Mutating a nanobody against a Dysgonomonas DUF4348 protein

The target is a DUF4348 domain-containing protein from Dysgonomonas, possibly just one domain of it. Its site combines strands and loops, with hydrophobic and charged side chains in both. All structures and binding effects here are computed, and none is measured.

Target sequence: MKTEGISKKKGEDFDSFYSKFMSDAKFQKSRVTFPLKCDISEPGRNLKIIEANDWIPMKVPISQVDRSIYKVKITKTSTVVTHRIYIENSDTDILLKYKLIKGKWYLIYYKSIFL

Starting nanobody: QVQLQESGGGLVQPGGSLRLSCAASGDISTFKLMGWYRQSPGKQRELVATISRSGRTRHVYSVKGRFTISRENAKNAWYLQMNSLKPEDTGVYYCHAIWRLLENSWGQGTQVTVSS

Here is the predicted structure of the unmutated complex.
């Protein structure tokens, strides 16, 4: 099967991208827009930018988030996917934003609040 | 993956006290959040208390003033001091930790029974 059939798509399927993104650390890093805009707020650590050399791989797919603790909200458009994960009645809030850029999906924003 | 083990549960009369301990296989000074949950038969697991990396504590209303969460980073452990116990506090108590983004662990649970 030649790549010509793949190039006929307007862009990658998000679910196919996401499966590989969460299972392959080298691929994951290649699909983050570095320097990555972020809002990391936790004791002793407040960051607005993540550099490539400081990237810590994400290992838990949204489908495997422990729903006995976390609430999950997903929004999807043709070009933007947002995963919001939080714990009710707490200061914990996580937001991951993906964008389709030139036919490929990238992580473009990373929020992690643990106060 | 971090492993957690509870201890200190048991049978106690109303008004009594127990101290639960949670031992972690990882360095708890790096954990994002540590906590205790409980589950009564036929009910969903519910939050009891949390302690953050900075030492901020939070207790649900039903235990505030009676239960106190604390930690000892040097021993890789955190605790739940339970005073003025009521029959309503009966359940299996689980320790819980968030040690990296969305990566969390549960203990096996320890039974607390409050009855006369």
């Amino acid at each position: 099967m030649k790549t010509e059939g793949i190039s006929k798509k307007k862009g990658e399927d998000f679910d196919s991208f996401y499966s590989k993104f969460m299972s392959d650390a080298k691929f994951q890093k290649s699909r983050v827009t570095f320097p990555l805009k972020c809002d990391i707020s936790e004791p002793g650590r407040n960051l607005k930018i993540i550099e490539a050399n400081d990237w810590i791989p994400m290992k838990v797919p949204i489908s495997q988030v422990d729903r006995s603790i976390y609430k999950v909200k997903i929004t999807k458009t043709s070009t933007v996917v947002t995963h919001r994960i939080y714990i009710e009645n707490s200061d914990t809030d996580i937001l991951l934003k993906y964008k389709l850029i030139k036919g490929k999906w990238y992580l473009i924003y990373y929020k992690s609040i643990f106060l | 993956q971090v492993q957690l083990q509870e201890s200190g549960g048991g049978l106690v009369q109303p008004g009594g006290s127990l101290r639960l301990s949670c031992a972690a296989s990882g360095d708890i000074s790096t954990f994002k959040l540590m906590g205790w949950y409980r589950q009564s038969p036929g009910k969903q697991r519910e939050l009891v208390a949390t302690i953050s990396r900075s030492g901020r504590t939070r207790h649900v209303y039903s235990v505030k003033g009676r239960f106190t969460i604390s930690r000892e980073n040097a021993k890789n452990a955190w605790y739940l001091q339970m005073n003025s116990l009521k029959p309503e506090d009966t359940g299996v108590y689980y320790c819980h930790a968030i040690w990296r983004l969305l990566e969390n662990s549960w203990g096996q649970g320890t039974q607390v029974t409050v009855s006369s």

Numbering runs sequentially along each chain and follows no antibody scheme. Mutations are always in the binder, whose three variable loops are CDR1, CDR2 and CDR3. Each variant is built on the running best, initially the starting nanobody, and compared with it.

Q: I'm deciding whether to order the CDR2 variant with Arg53Phe and Arg58Ser. Does it bind better or worse than the running best?

A: Neither; predicted binding is about the same, so the running best stands. Arg53 makes a salt bridge with target Glu42 and a hydrogen bond to the backbone of target Pro43. Phenylalanine gives up both and packs against target Ser41, Glu42, Pro43 and Phe114. Position 58 trades packing on target Ser90 for a hydrogen bond to the target's Asn89 backbone, while binder Ser54 leaves Pro43. Gains and losses may cancel.

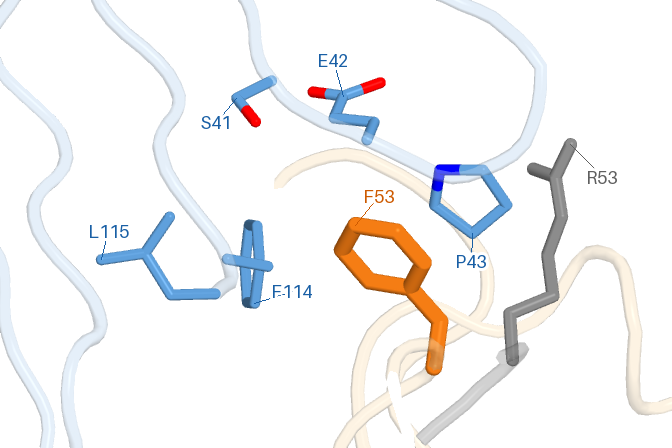
Arg53Phe near target Ser41, Glu42, Pro43 and Phe114, with the old side chain gray, the new one orange and target residues blue. The close-ups each come from a single predicted structure, whose polar contacts are dashed; a bond that most other predictions lack is treated as absent in the text.

Q: Evaluate Lys32Leu in CDR1: better binder, worse binder, or equivalent?

A: A worse binder, by prediction, and it is set aside. Leucine keeps the packing on target Phe114 but cannot form lysine's salt bridge with target Glu42, and binder Arg53 stops packing on target Pro43. The bridge seems to outweigh any repulsion between Lys32 and nearby target Arg45.

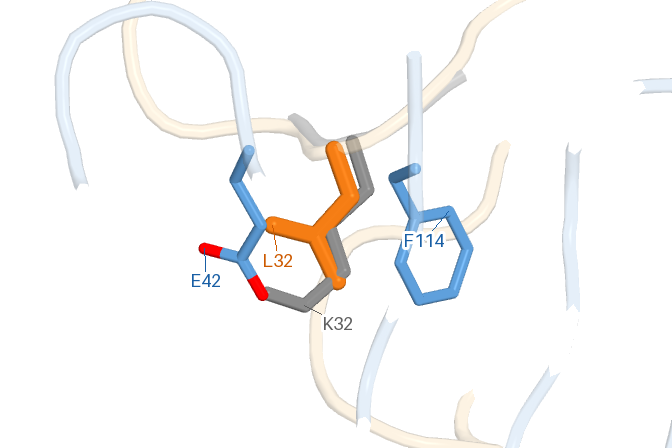
Lys32Leu with target Glu42 and Phe114.

Q: What happens to binding if we go with Arg56Gln in CDR2?

A: Nothing really; modelled binding is roughly unchanged, and arginine stays. It forms a salt bridge with target Asp91 and packs on target Leu115, whereas neutral glutamine only grazes Leu115. That bridge apparently adds little, as is common when water competes for the charges.

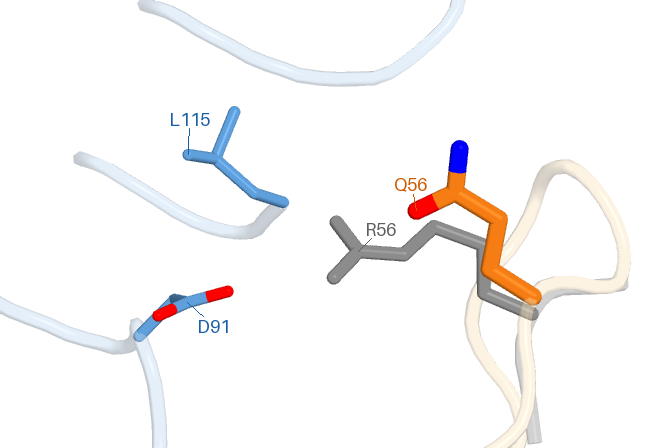
Arg56Gln with target Asp91 and Leu115.

Q: Can you tell me whether binding gets worse or better with Arg56Gly?

A: Most likely neither, the prediction says, so the running best is unchanged. Glycine has no side chain to reach target Asp91 or Leu115 and makes no lasting contact. This strengthens the inference that the interface does not depend on Arg56.

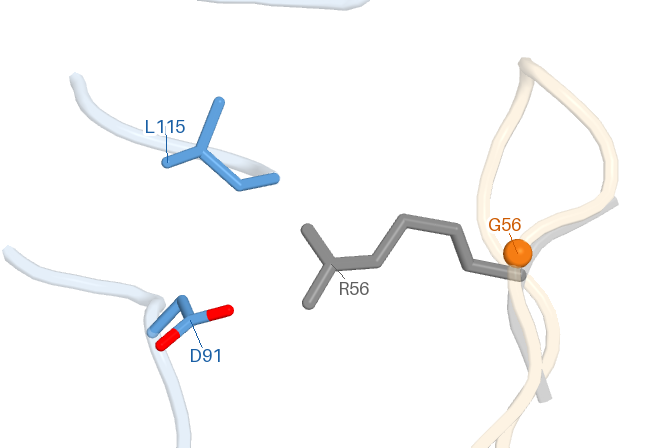
Arg56Gly with target Asp91 and Leu115.

Q: If Lys32Leu were made together with Ile98Met in CDR3, would you call the result a stronger or weaker binder?

A: Much weaker, as computed, and the pair is dropped. Lys32 normally pairs with target Glu42, and Ile98 packs on target Tyr70 and Phe114, but this variant has no reliable bound structure. Since Lys32Leu alone costs less, flexible methionine probably adds harm, at least in this combination.

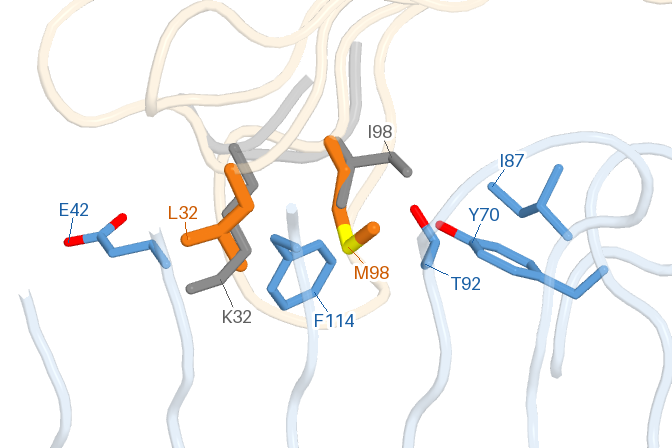
Ile98Met and Lys32Leu with target Glu42, Tyr70, Ile87, Thr92 and Phe114.

Q: Would one anticipate better or worse binding with Glu103Val and Asn104His, both in CDR3?

A: Weaker binding is predicted, and neither is kept. Glu103 lies against target Lys59, while valine only brushes target Val60. Histidine packs on target Asp66 and Ile69 but lacks asparagine's hydrogen bond to Asp66. Losing that bond is a plausible cause, though the two effects cannot be separated.

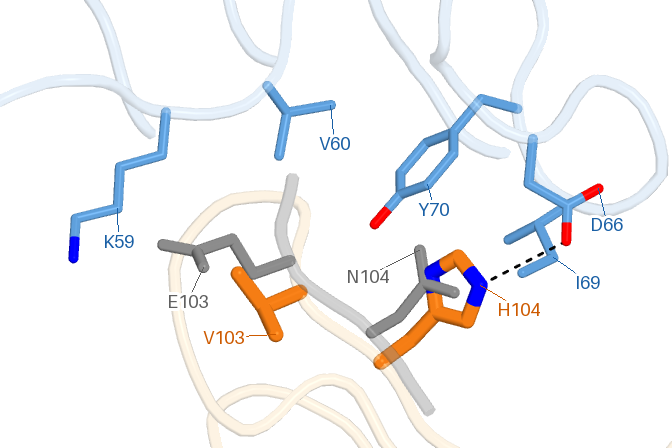
Asn104His and Glu103Val with target Lys59, Val60, Asp66, Ile69 and Tyr70.

Q: Suppose I order Ser54Arg in CDR2 with Leu102Phe in CDR3. Does that bind better or worse than the running best?

A: Worse; predicted binding drops, so both are discarded. Arginine rests on target Pro43 as serine does. Leu102 nestles among target Val60, Val65, Tyr70, Ile85 and Ile94, and phenylalanine loses Val65 and Tyr70. Binder Leu101 gains target Phe114, and binder Glu103 leaves target Lys59. The flat ring may fit this hydrophobic pocket poorly, but the arginine could also be responsible.

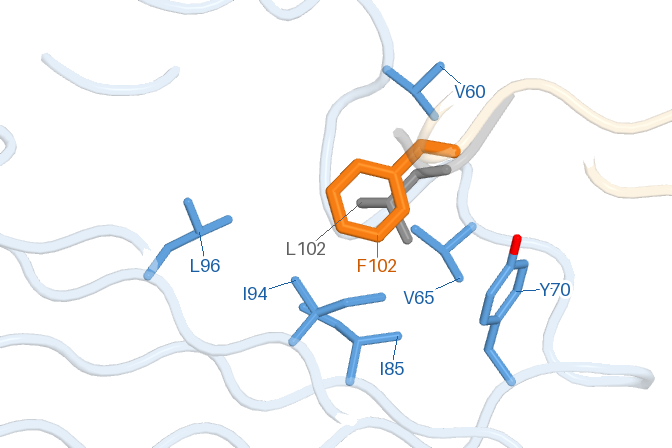
Leu102Phe with target Val60, Val65, Tyr70, Ile85, Ile94 and Leu96.

Q: Evaluate Ile98Phe with Asn104Tyr, both in CDR3: better, worse, or equivalent?

A: A far worse binder in the prediction, and it goes no further. Bulky rings replace the isoleucine that packs on target Tyr70 and Phe114 and the asparagine that bonds to target Asp66. Crowding is conceivable, but no dependable binding arrangement emerges to show it.

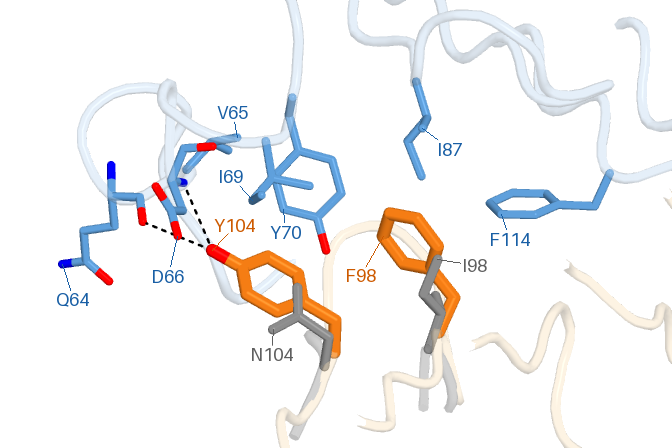
Ile98Phe and Asn104Tyr with target Asp66, Ile69, Tyr70, Ile87 and Phe114.

Q: What happens to binding with Leu33Ile in CDR1?

A: It is predicted to improve, and this variant becomes the running best. Leucine only skims target Ile87 and Thr92, whereas isoleucine packs on target Phe114. Branching closer to the backbone probably puts the same hydrophobic bulk where the ring can meet it. Binder Glu103 loses its contact with target Lys59, which suggests that contact is dispensable.

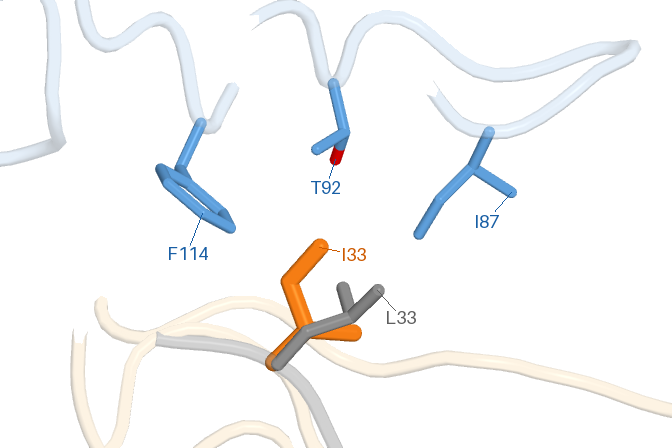
Leu33Ile with target Ile87, Thr92 and Phe114.

Q: Can you tell me whether binding gets worse or better with Ile98Ala in CDR3?

A: Much worse, most likely, by computation, so isoleucine stays. In the running best it packs on target Phe114, while little alanine only grazes target Tyr70. The loop's other contacts shift too: binder Asn104 leaves its hydrogen bond with target Asp66 for Tyr70 and Ile69, Leu101 loses target Met58, and Glu103 loses target Val60. Ile98 may therefore help seat the whole loop.

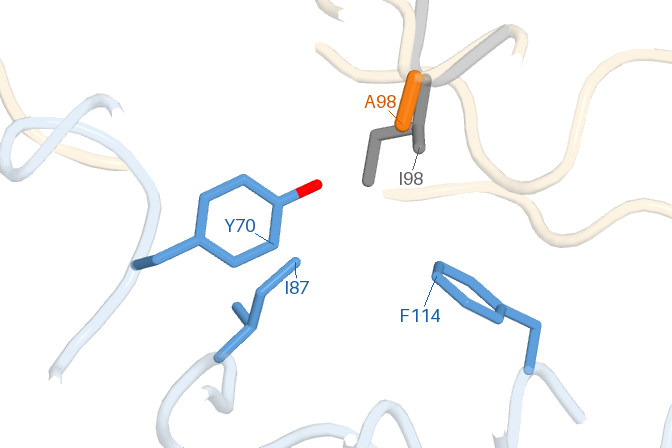
Ile98Ala with target Tyr70, Ile87 and Phe114.

Q: If Arg56Lys in CDR2 and Leu101Met in CDR3 were made, would the result be a stronger or weaker binder?

A: Stronger, as modelled, and both join Leu33Ile in the running best. Lysine keeps the salt bridge with target Asp91 but loses target Leu115. Methionine keeps leucine's packing on target Ile94 and Tyr110 and trades target Met58 for Phe114. Its longer, flexible chain may suit that surface, although neither mutation is tested alone and the credit belongs to the pair.

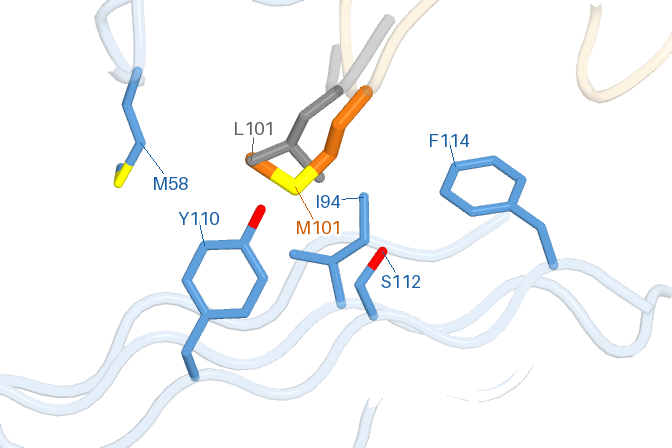
Leu101Met with target Met58, Ile94, Tyr110, Ser112 and Phe114.

Q: Would one anticipate better or worse binding with Leu102Trp in CDR3?

A: Comparable binding is expected, so leucine remains. Tryptophan keeps the pocket contacts except target Val65, adds target Met58 and Leu96, and donates a hydrogen bond to the target's Val60 backbone, while its own backbone bonds to target Tyr70. However, binder Met101 moves from target Ile94 and Tyr110 to Ile56, and binder Arg58 loses the hydrogen bond it now makes to the target's Asn89 backbone. The pocket evidently admits a large ring, seemingly at a cost elsewhere.

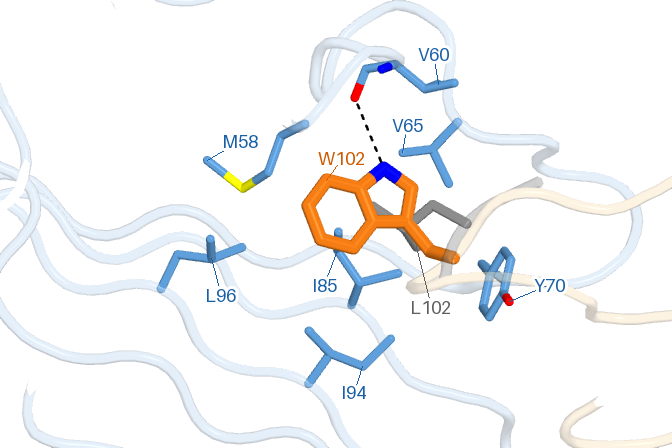
Leu102Trp with target Met58, Val60, Val65, Tyr70, Ile85, Ile94 and Leu96.

Q: I'm weighing an order for Ile98Ser in CDR3. Does it bind better or worse than the running best?

A: Far worse; predicted binding drops sharply, and the mutation is rejected. The model finds no convincing way to dock this variant. Small, polar serine presumably cannot replace isoleucine's hydrophobic packing on target Phe114, in keeping with the alanine result.

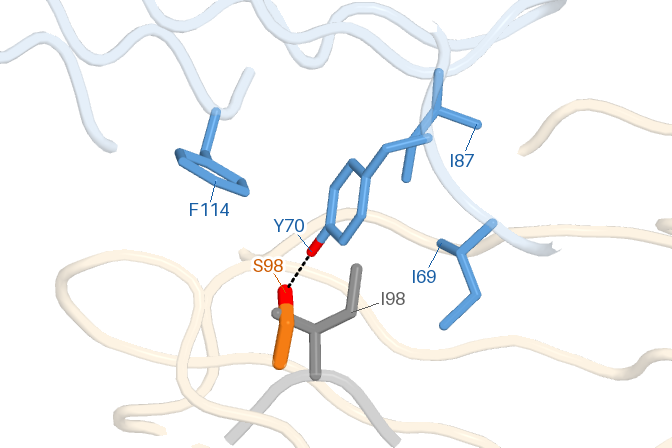
Ile98Ser with target Ile69, Tyr70, Ile87 and Phe114.

Q: Evaluate Asn104Gly in CDR3: better, worse, or equivalent?

A: A worse binder, as computed, so asparagine stays. Its amide packs against target Asp66 and hydrogen-bonds to it, while glycine keeps no consistent contact. This single mutation suggests that the bond matters, though added loop flexibility could contribute.

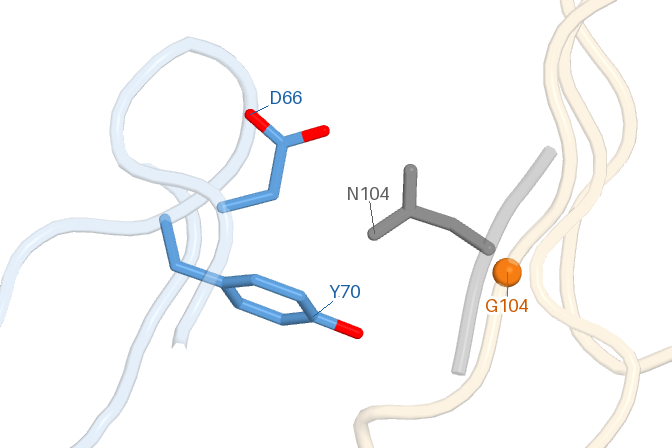
Asn104Gly with target Asp66 and Tyr70.

Q: What happens to binding if we go with Arg58Tyr in CDR2?

A: Predicted binding gets weaker, and arginine is retained. Tyrosine loses the hydrogen bond to the target's Asn89 backbone and finds no stable substitute. Serine makes such a bond in the earlier Arg53Phe and Arg58Ser variant, so a well-placed polar group may matter more here than charge.

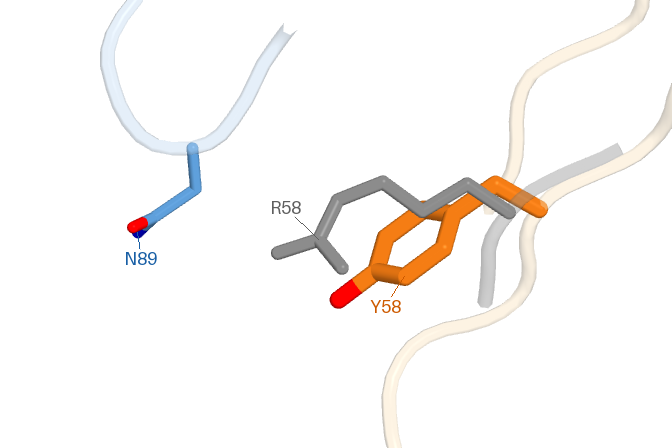
Arg58Tyr with target Asn89.

Q: Can you tell me whether binding gets worse or better with Lys32Ser in CDR1 plus His96Ile in CDR3?

A: Much worse, most likely; the prediction yields no trustworthy complex, and neither is adopted. Serine lacks the charge and length that let Lys32 pair with target Glu42 and pack on Phe114. His96 packs on target Ile69, and the effect of replacing it cannot be isolated.

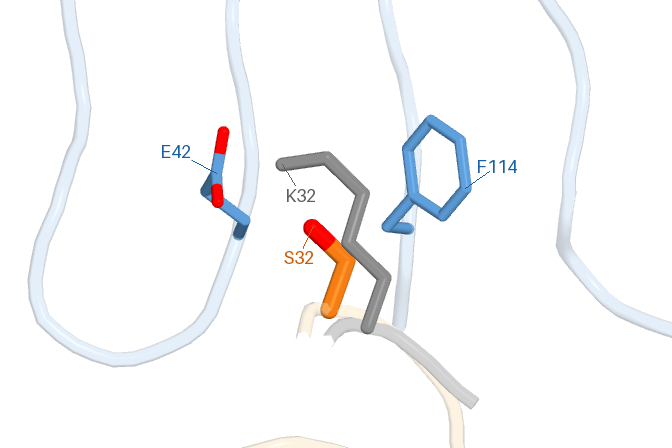
Lys32Ser with target Glu42 and Phe114.

Q: If Asn104Ala were made in CDR3, would you call the result stronger or weaker?

A: Much weaker, by prediction, so it is left out. Alanine cannot hydrogen-bond to target Asp66 and only brushes target Tyr70. Binder Leu102 loses target Val65, and new packing by Ile98 on Tyr70 and Met101 on target Met58 apparently fails to compensate. The contacts do not clearly explain why alanine fares worse than glycine.

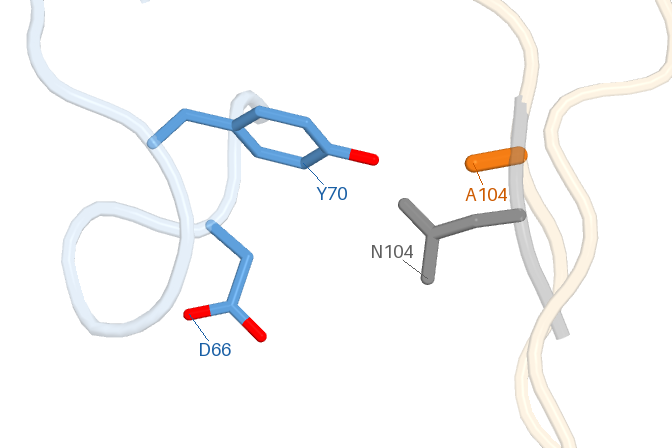
Asn104Ala with target Asp66 and Tyr70.

Q: Would one anticipate better or worse binding with Arg100Trp in CDR3?

A: Far weaker binding is predicted, and arginine stays. Arg100 sits near target Lys59, so removing its positive charge might seem helpful, yet the variant has no credible bound structure. The contacts do not explain this; tryptophan may be too bulky or may reshape the loop.

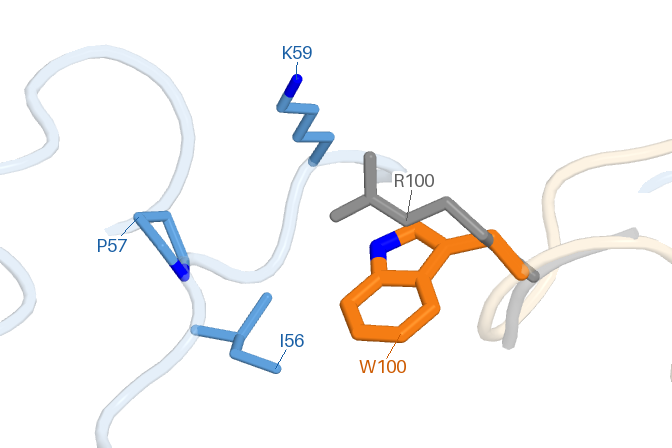
Arg100Trp laid onto the earlier design's pose, with target Ile56, Pro57 and Lys59.

The best design overall carries Leu33Ile, Arg56Lys and Leu101Met. It is predicted to bind far better than the starting nanobody, with moderate confidence in the modelled interface.

Final sequence: QVQLQESGGGLVQPGGSLRLSCAASGDISTFKIMGWYRQSPGKQRELVATISRSGKTRHVYSVKGRFTISRENAKNAWYLQMNSLKPEDTGVYYCHAIWRMLENSWGQGTQVTVSS

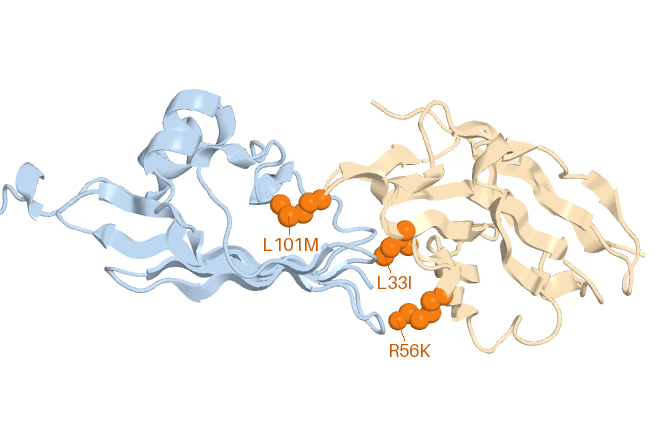
The whole final complex, with the target pale blue, the binder pale orange and side chains that differ from the start as orange spheres.

For this target, the predictions favor hydrophobic packing flanked by a few polar anchors. Binder Ile33, Ile98 and Met101 gather on target Phe114, with Met101 also reaching Ile94 and Tyr110. Binder Leu102 fills the pocket around target Val60, Tyr70 and Ile85, where tryptophan does about as well. The favored anchors are a positive Lys32 for target Glu42, the Asn104 amide for target Asp66, and a hydrogen-bonding side chain at 58 for the target's Asn89 backbone. Binder position 56 is tolerant.

The predictions argue against small side chains at binder positions 98 and 104, removing the charge at 32, tyrosine at 58 and tryptophan at 100. Larger replacements at 98 and 104 also fare poorly, though they are tested only in pairs.